Interviewer: What is the target, and where does the binder sit?

Designer: It is a bacterial 3-hydroxylacyl-ACP dehydratase. A 94-residue minibinder pairs its third strand with an exposed target strand, while its first helix and loops cover the neighbouring surface. All structures and binding effects here are computed, not measured.

Interviewer: The target sequence is: MQLNQKEIEALIPHSGAMSLLNEVLKWDEDHIICLANSHRSKHNPLRYENTLSSVCGVEYAAQAMAVHGALSKGDPDEEPRPGYLASIKNLDLLVSSLDDIESDLMIEAELLMRDKEFLVYQFRVLSEDLNLLSGRAIISIKGSSIN

The starting binder is: MKVKIKKEKDGNNYKVEIETEKKEIEINMYGFSEEEVKKIVESIVSQPKVIDKEKDEGEITLNLPEDIEKGSERKIPYGDKKTGGILLLNPKFQ

In silico complex, binder last:
């Protein structure tokens, strides 16, 4: 199942230059794979001092997870709840910058756990066969500021 | 905001922990120079380049300790309200 950029923008709160993904290649209940080419744009809003730092790959992954959440609803009778990125564990940065990456980025996210309050995803960002970054995201879906 | 930067013994790897009231981020950087580490951490805490001109807030300067090799820690106040780093985004599943 594939989605183009227009379909992606309909599922997330970002548009224009802040909508970083170009295509959903495949998704199912627990997994999503996306492509992006916006790392080559000089107008990428995540640039700092004209550099697109590799840590920016987390935002690519966050958007892929948001798309996956919108596509793979669990209980059809349950109203969708907003989520936010509460923590990132084991964020491994293998390159310092995305600027030298000429090929498309591939963003892969896998849902590891879902409960009433949290989603846990494992993610990675690659280009061709080169791993650029990976990590585990914990998304709060209940206004987790219970304390 | 609390930021901890620790250089691993092999000299080319760093561990960075960032904690705010809303987020906790643990980062491992493999094969990075000290300058690259400083730039990445600065980009995370200083992403207020799009500053709300009606609110004069959100700029911070990060000065990493020279002796990162010994696992130094530095606590940095962070007051950015809307123009924070990329890791302050609030993804929605709708």
């Amino acid at each position: 199942m594939q989605l183009n950029q227009k379909e992606i923008e309909a599922l997330i709160p970002h548009s224009g230059a802040m909508s970083l993904l170009n295509e959903v290649l495949k998704w199912d209940e627990d997994h999503i794979i996306c492509l992006a080419n916006s790392h080559r744009s000089k107008h990428n809003p995540l640039r700092y001092e004209n550099t697109l730092s590799s840590v920016c790959g987390v935002e690519y992954a966050a958007q892929a997870m948001a798309v996956h959440g919108a596509l793979s609803k669990g209980d059809p009778d349950e109203e969708p709840r907003p989520g936010y990125l509460a923590s990132i564990k084991n964020l491994d940065l293998l390159v310092s910058s995305l600027d030298d990456i000429e090929s498309d980025l591939m963003i892969e996210a896998e849902l590891l756990m879902r409960d009433k309050e949290f989603l846990v995803y494992q993610f990675r960002v690659l280009s061709e066969d080169l791993n650029l970054l990976s990590g585990r995201a914990i998304i709060s879906i209940k206004g987790s500021s219970i304390n | 905001m609390k930021v901890k930067i620790k250089k691993e013994k092999d000299g080319n790897n760093y561990k960075v922990e960032i904690e705010t009231e809303k987020k906790e981020i643990e980062i491992n950087m493999y094969g990075f120079s000290e300058e690259e580490v400083k730039k990445i951490v600065e980009s995370i805490v200083s992403q207020p380049k799009v500053i709300d001109k009606e609110k004069d807030e959100g700029e911070i300067t990060l000065n990493l300790p020279e002796d990162i090799e010994k696992g130094s820690e530095r606590k940095i106040p962070y007051g950015d309200k809307k123009t924070g780093g990329i890791l302050l985004l609030n993804p929605k599943f709708q």

Each round edits the parent, the best binder so far. K49F replaces a loop lysine with no steady target contact. Does the variant hold on as well as before?

Designer: Yes, and the prediction is even better, so it becomes the parent. Binder Phe49 makes no steady contact either, but the pose shifts and binder Phe93 meets target Leu46. The benefit seems indirect, and the contacts leave its cause unclear.

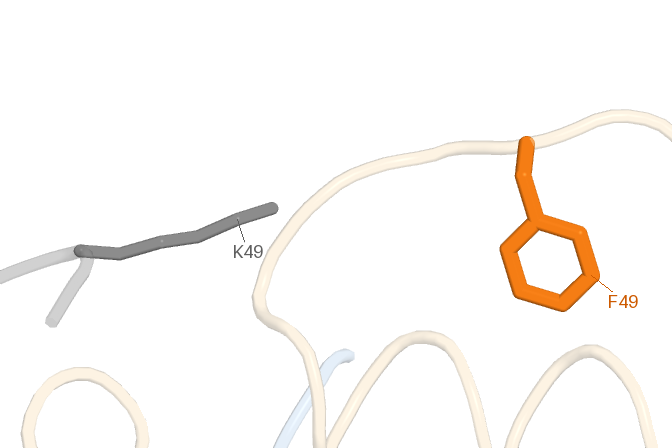
K49F, with the old side chain gray and the new one orange; target residues, otherwise blue, are too distant to draw. The close-ups each come from a single predicted structure, whose polar contacts are dashed; the text counts only contacts that most of the models share.

Interviewer: E21P replaces a loop glutamate, also without a lasting contact. Does it leave the target bound more firmly?

Designer: No, just as firmly in the model, so the parent stays. Proline restricts the backbone, but it doesn't engage the target here.

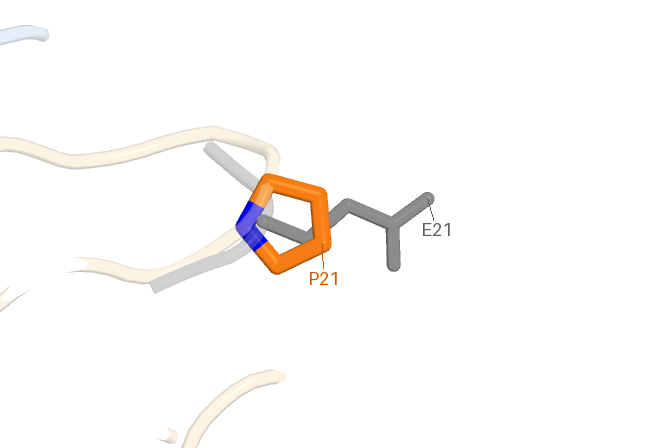
E21P, with no target residue near enough to draw.

Interviewer: In a binder loop, Gly85 grazes target Pro13, and Ile86 rests against target His14 and Ala62. Are G85Q and I86R likely to make the binder stickier?

Designer: No, predicted binding is unchanged, and neither is kept. Neither new residue finds a steady partner. Binder Lys23 gains a hydrogen bond to target Leu85's backbone while binder Phe93 leaves target Leu46, so gains and losses may cancel.

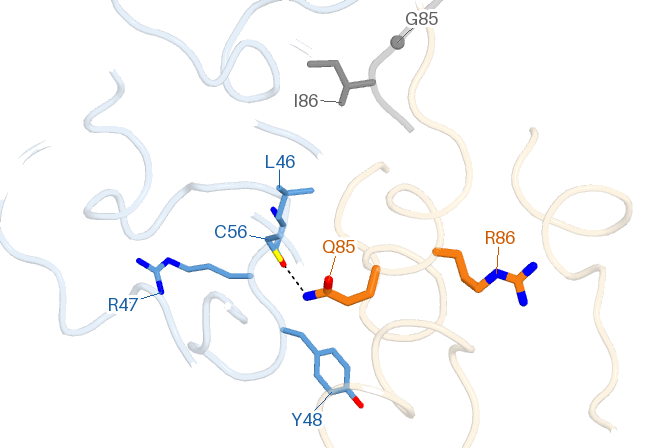
G85Q and I86R, with target Leu46, Arg47, Tyr48 and Cys56.

Interviewer: I86L alone changes that same isoleucine on target His14 and Ala62. Keep, cut, or indifferent?

Designer: Indifferent; computed binding is flat and the parent stands. The leucine only brushes target Glu59, and binder Phe93 again leaves target Leu46. Both earlier packing arrangements look dispensable.

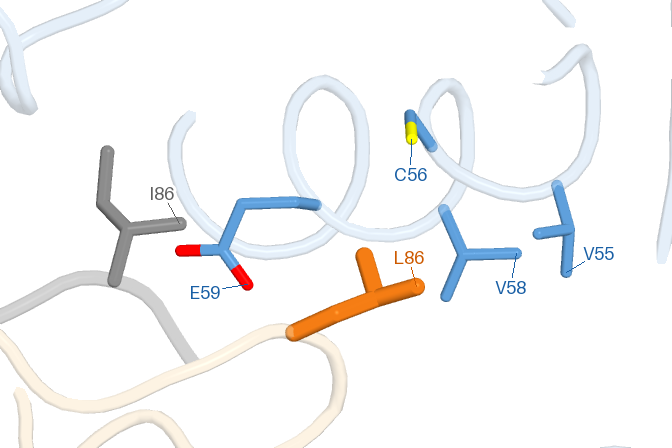
I86L, with target Val55, Cys56, Val58 and Glu59.

Interviewer: Binder loop residue Gly79 skims target Gly69 and Ala70, while binder Lys81 lies against target Ala10. With G79K and K81I, does it hold on as well?

Designer: Yes, just as well by prediction, so the parent stays. The new lysine has no steady contact and the isoleucine just reaches target Pro45, suggesting the old contacts contribute little.

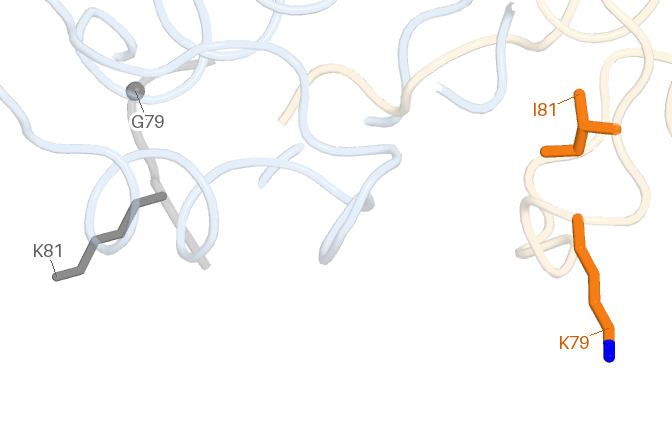
G79K and K81I, with no target residue in drawing range.

Interviewer: Binder Asn28, on the third strand, pairs with the backbone of target Leu91 and Leu93, and both hydrogen-bonds to and leans on target Asp92. Binder loop residue Gly84 has no steady partner. Do N28V and G84A give firmer binding?

Designer: No, it is predicted to be less firm, so both are dropped. Valine preserves the backbone pairing but loses target Asp92, plausibly because its side chain cannot hydrogen-bond. However, the alanine grazes target Leu46 and binder Phe93 leaves it, so the cause isn't isolated.

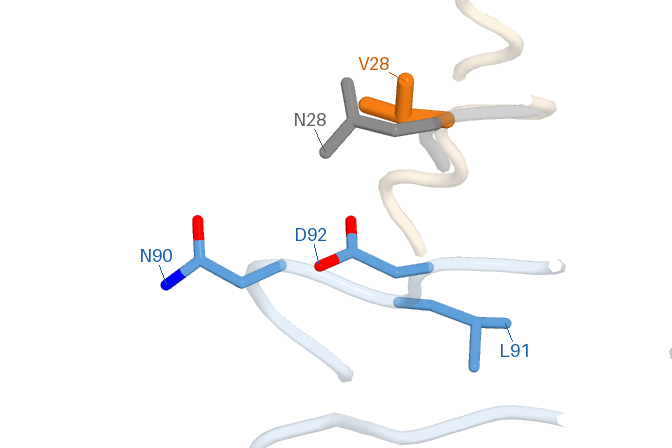
N28V, with target Asn90, Leu91 and Asp92.

Interviewer: Binder Phe32, in the loop after that strand, sits against target Leu93, Val95 and Ser96. Binder Gly85 still grazes target Pro13. Would F32M with G85P be stickier?

Designer: Yes, it is expected to be stickier, and this is the new parent. Methionine keeps the same partners, and proline brushes target Leu46, which binder Phe93 leaves. Binder Ile40 now also reaches target Ser96. Flexible methionine may let the helix settle closer, though either edit could be responsible.

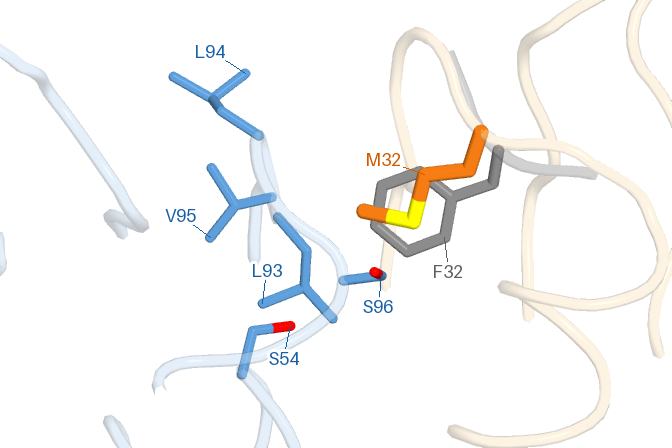
F32M, with target Ser54, Leu93, Leu94, Val95 and Ser96.

Interviewer: G84P and P85G move that proline back one place, from its light touch on target Leu46 to a position without steady contact. What's your call?

Designer: Indifferent; modelled binding is flat, so the parent remains. Binder Pro84 meets target His14, the glycine has no partner, and binder Glu42 meets target Tyr48. Extra contacts need not mean improvement.

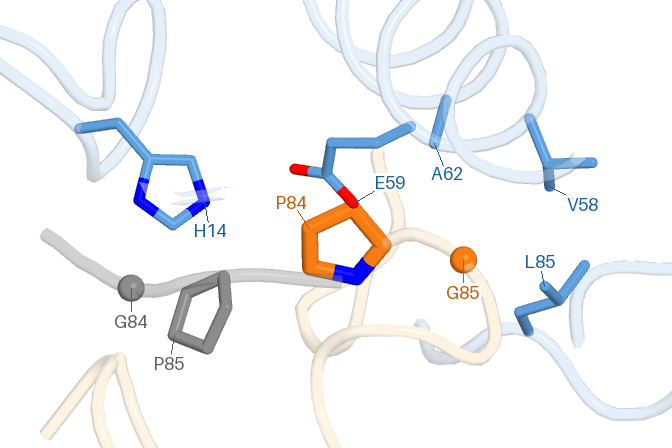
G84P and P85G, with target His14, Val58, Glu59, Ala62 and Leu85.

Interviewer: I76A and G84N change two loop residues without lasting target contacts. Does the grip hold up?

Designer: Yes, the predicted grip is about the same, and neither is carried forward. The replacements make no steady contacts either, which probably explains the tolerance.

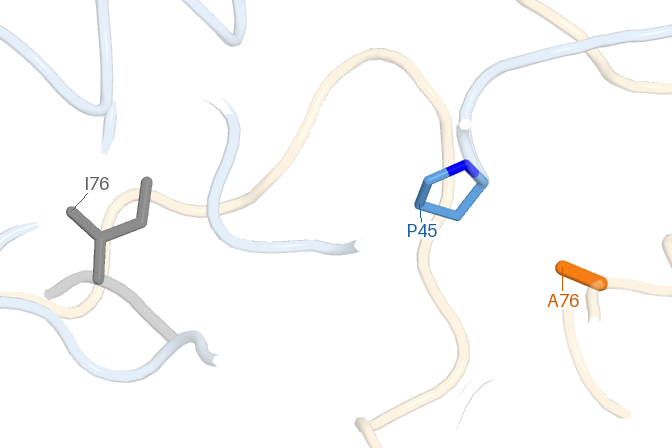
I76A, with target Pro45.

Interviewer: Binder strand residue Glu24 pairs with the backbone of target Ala86 and Ile88 and forms a salt bridge with target Lys89. Binder helix residue Ile40 covers target Val55, Leu93 and Ser96. I'm curious whether E24D with I40L binds more firmly.

Designer: No, less firmly in the prediction, so the parent stays. Leucine retains the same partners, but aspartate loses the backbone bonds and salt bridge, only skimming target Ala86 through Ile88. Binder Ile25 also leaves target Ile88. The shorter acid may loosen this end of the strand, though the leucine could contribute. Binder Glu42 moving away from the like-charged target Glu49 doesn't rescue the pair.

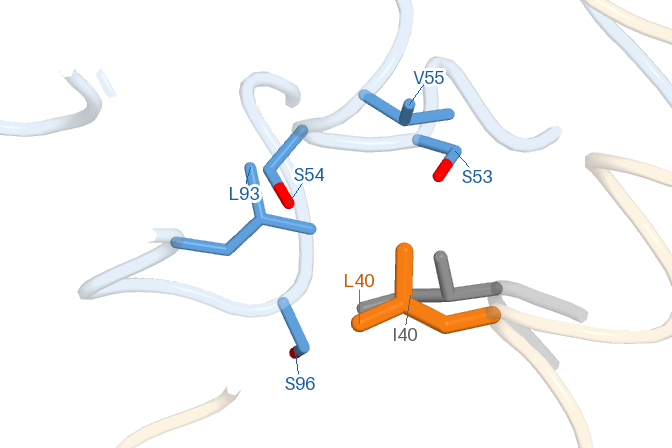
I40L, with target Ser53, Ser54, Val55, Leu93 and Ser96.

Interviewer: On the same strand, binder Glu26 pairs with target Ile88 and Leu91 and, in this parent, bridges to target Lys89. Binder Ile27 contacts target Leu91 and Leu93. Are E26R and I27L likely to add stickiness?

Designer: No, the model makes it less sticky, and both are discarded. Backbone pairing survives, but the salt bridge goes and the leucine misses target Leu93. A positive charge beside a lysine, a poorer hydrophobic fit, or both could explain it.

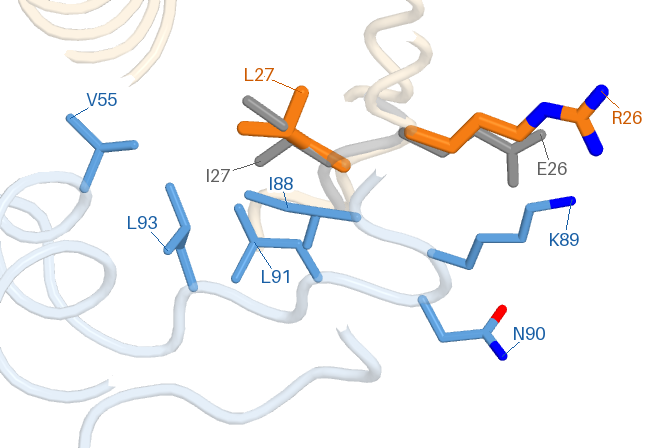
E26R and I27L, with target Ile88, Lys89, Leu91 and Leu93.

Interviewer: K22N replaces a loop lysine lightly touching target Tyr84 and Ala86. Keep, cut, or indifferent?

Designer: Indifferent; predicted binding is level and the parent stands. Asparagine brushes only target Ala86, so such glancing contacts probably matter little.

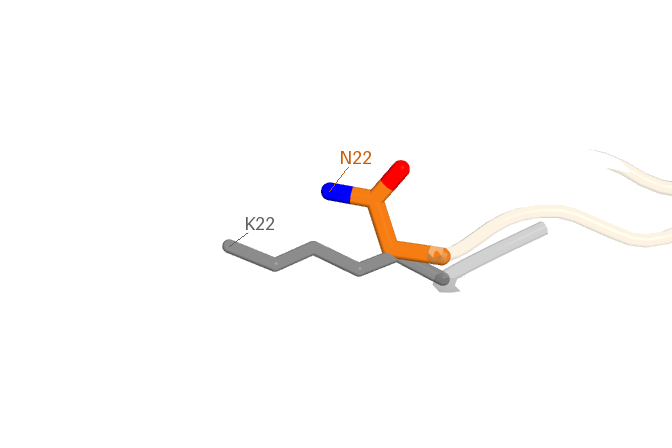
K22N, with no target residue close enough to show.

Interviewer: Binder strand residue Ile25 rests on target Ile88, and binder loop residue Gln47 hydrogen-bonds through its backbone to target Tyr48. With I25Y and Q47I, does it hold on as well?

Designer: No, it is expected to hold less well, so neither stays. Tyrosine still meets target Ile88, while the new isoleucine loses the hydrogen bond and grazes target Leu46 and Cys56. The lost bond or the bulkier ring might be responsible.

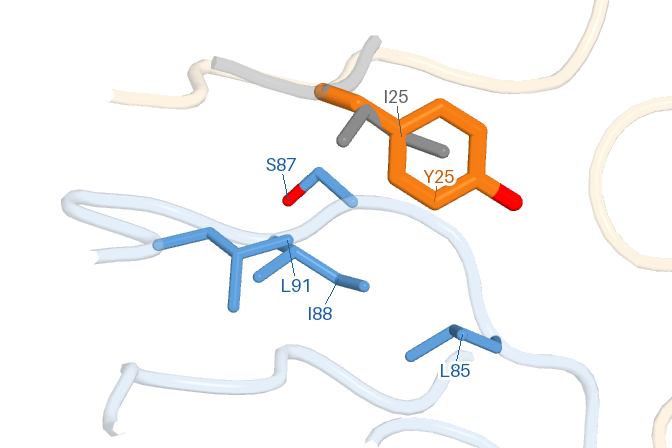
I25Y, with target Leu85, Ser87, Ile88 and Leu91.

Interviewer: D80N neutralizes a loop aspartate with no steady contact. Is the target bound more firmly?

Designer: No, just as firmly by computation, leaving the parent in place. Asparagine also lacks a partner, although binder Glu42 picks up target Tyr48. The charge at this position seems unimportant.

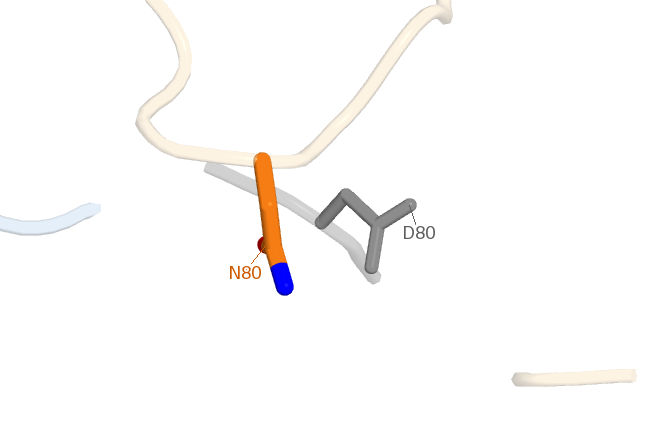
D80N, with no target residue nearby to draw.

Interviewer: Binder Ser46, just past the helix, brushes target Tyr48, and binder Pro85 brushes target Leu46. Would S46K and P85A make it stickier?

Designer: No, expected binding is unchanged, as is the parent. Lysine lies against target Tyr48, and alanine has no steady contact. Binder Glu26 adds packing against target Lys89, and binder Ser43 hydrogen-bonds to target Ser53. The contacts don't explain why nothing is gained.

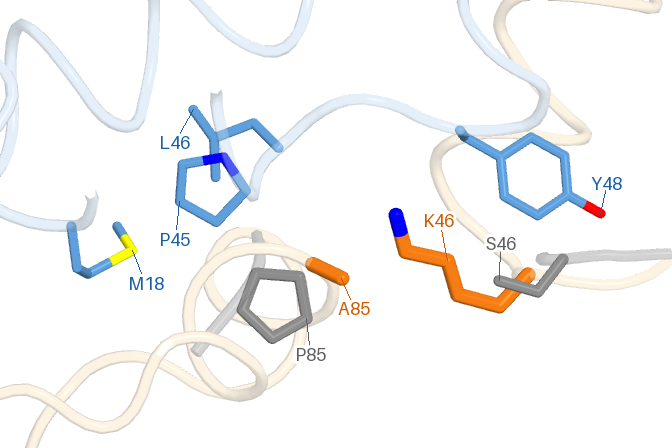
S46K and P85A, with target Met18, Pro45, Leu46 and Tyr48.

Interviewer: K81F replaces a loop lysine that has no steady contact in this parent. Your call?

Designer: Indifferent; computed binding is flat, so lysine stays. The ring finds no lasting partner, and hydrophobic bulk presumably needs one to help.

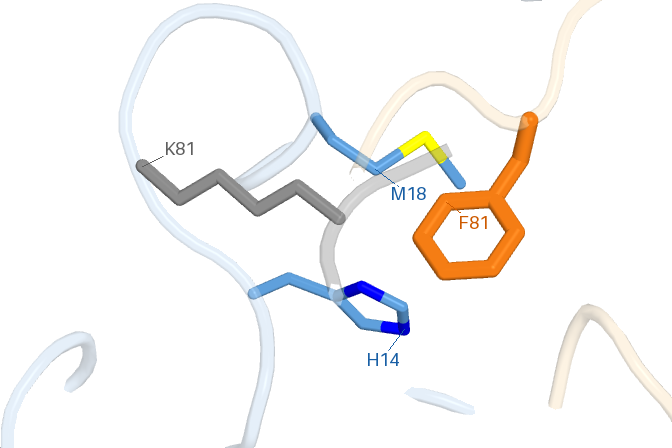
K81F, with target His14 and Met18.

Interviewer: Binder helix residue Val45 has no steady contact, and binder Ser46 still skims target Tyr48. Does the variant with V45I and S46L hold on as well?

Designer: Yes, and it is predicted to hold even better, so both are kept. Binder Ile45 stays off the target, while binder Leu46 settles against target Tyr48. Leucine may suit that aromatic ring better than charged lysine, which also reaches it, but an indirect effect of V45I is possible.

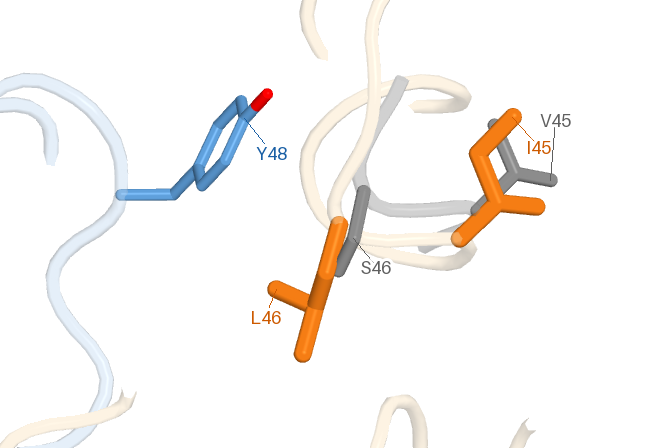
V45I and S46L, with target Tyr48.

Interviewer: Which design is best overall?

Designer: The one carrying K49F, F32M, G85P, V45I and S46L. Its predicted binding is far better than the start's, and its interface is modelled with confidence.

Its sequence is: MKVKIKKEKDGNNYKVEIETEKKEIEINMYGMSEEEVKKIVESIILQPFVIDKEKDEGEITLNLPEDIEKGSERKIPYGDKKTGPILLLNPKFQ

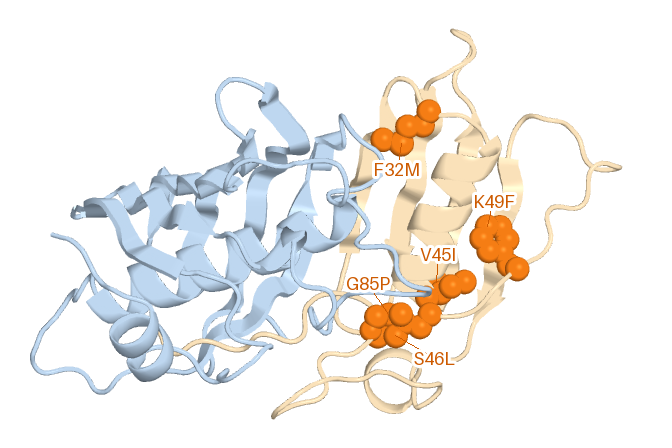
The final complex, with the target pale blue, the binder pale orange and the changed side chains as orange spheres.

Interviewer: So what does this target want from a binder?

Designer: The predictions favor a binder strand, Glu24 through Tyr30, paired with the target backbone from Ala86 to Leu93. On one face, binder Glu24 and Glu26 complement target Lys89, while binder Asn28 and Tyr30 hydrogen-bond to target Asp92. On the other, hydrophobic binder Ile25, Ile27 and Met29 cover target Ile88, Leu91 and Leu93.

Beside the strand, they favor nonpolar side chains: binder Met32 and Ile40 around target Leu93 and Ser96, binder Ile44 on target Val55, and binder Leu46 on target Tyr48, with binder Gln47's backbone bond intact.

They disfavor variants that shorten or reverse the strand's acids, remove its asparagine or reshape its isoleucines. Each of those setbacks involves paired edits, so individual blame is uncertain, but every one alters that strand. Most edits between binder positions 76 and 86, by contrast, leave predicted binding about where it is.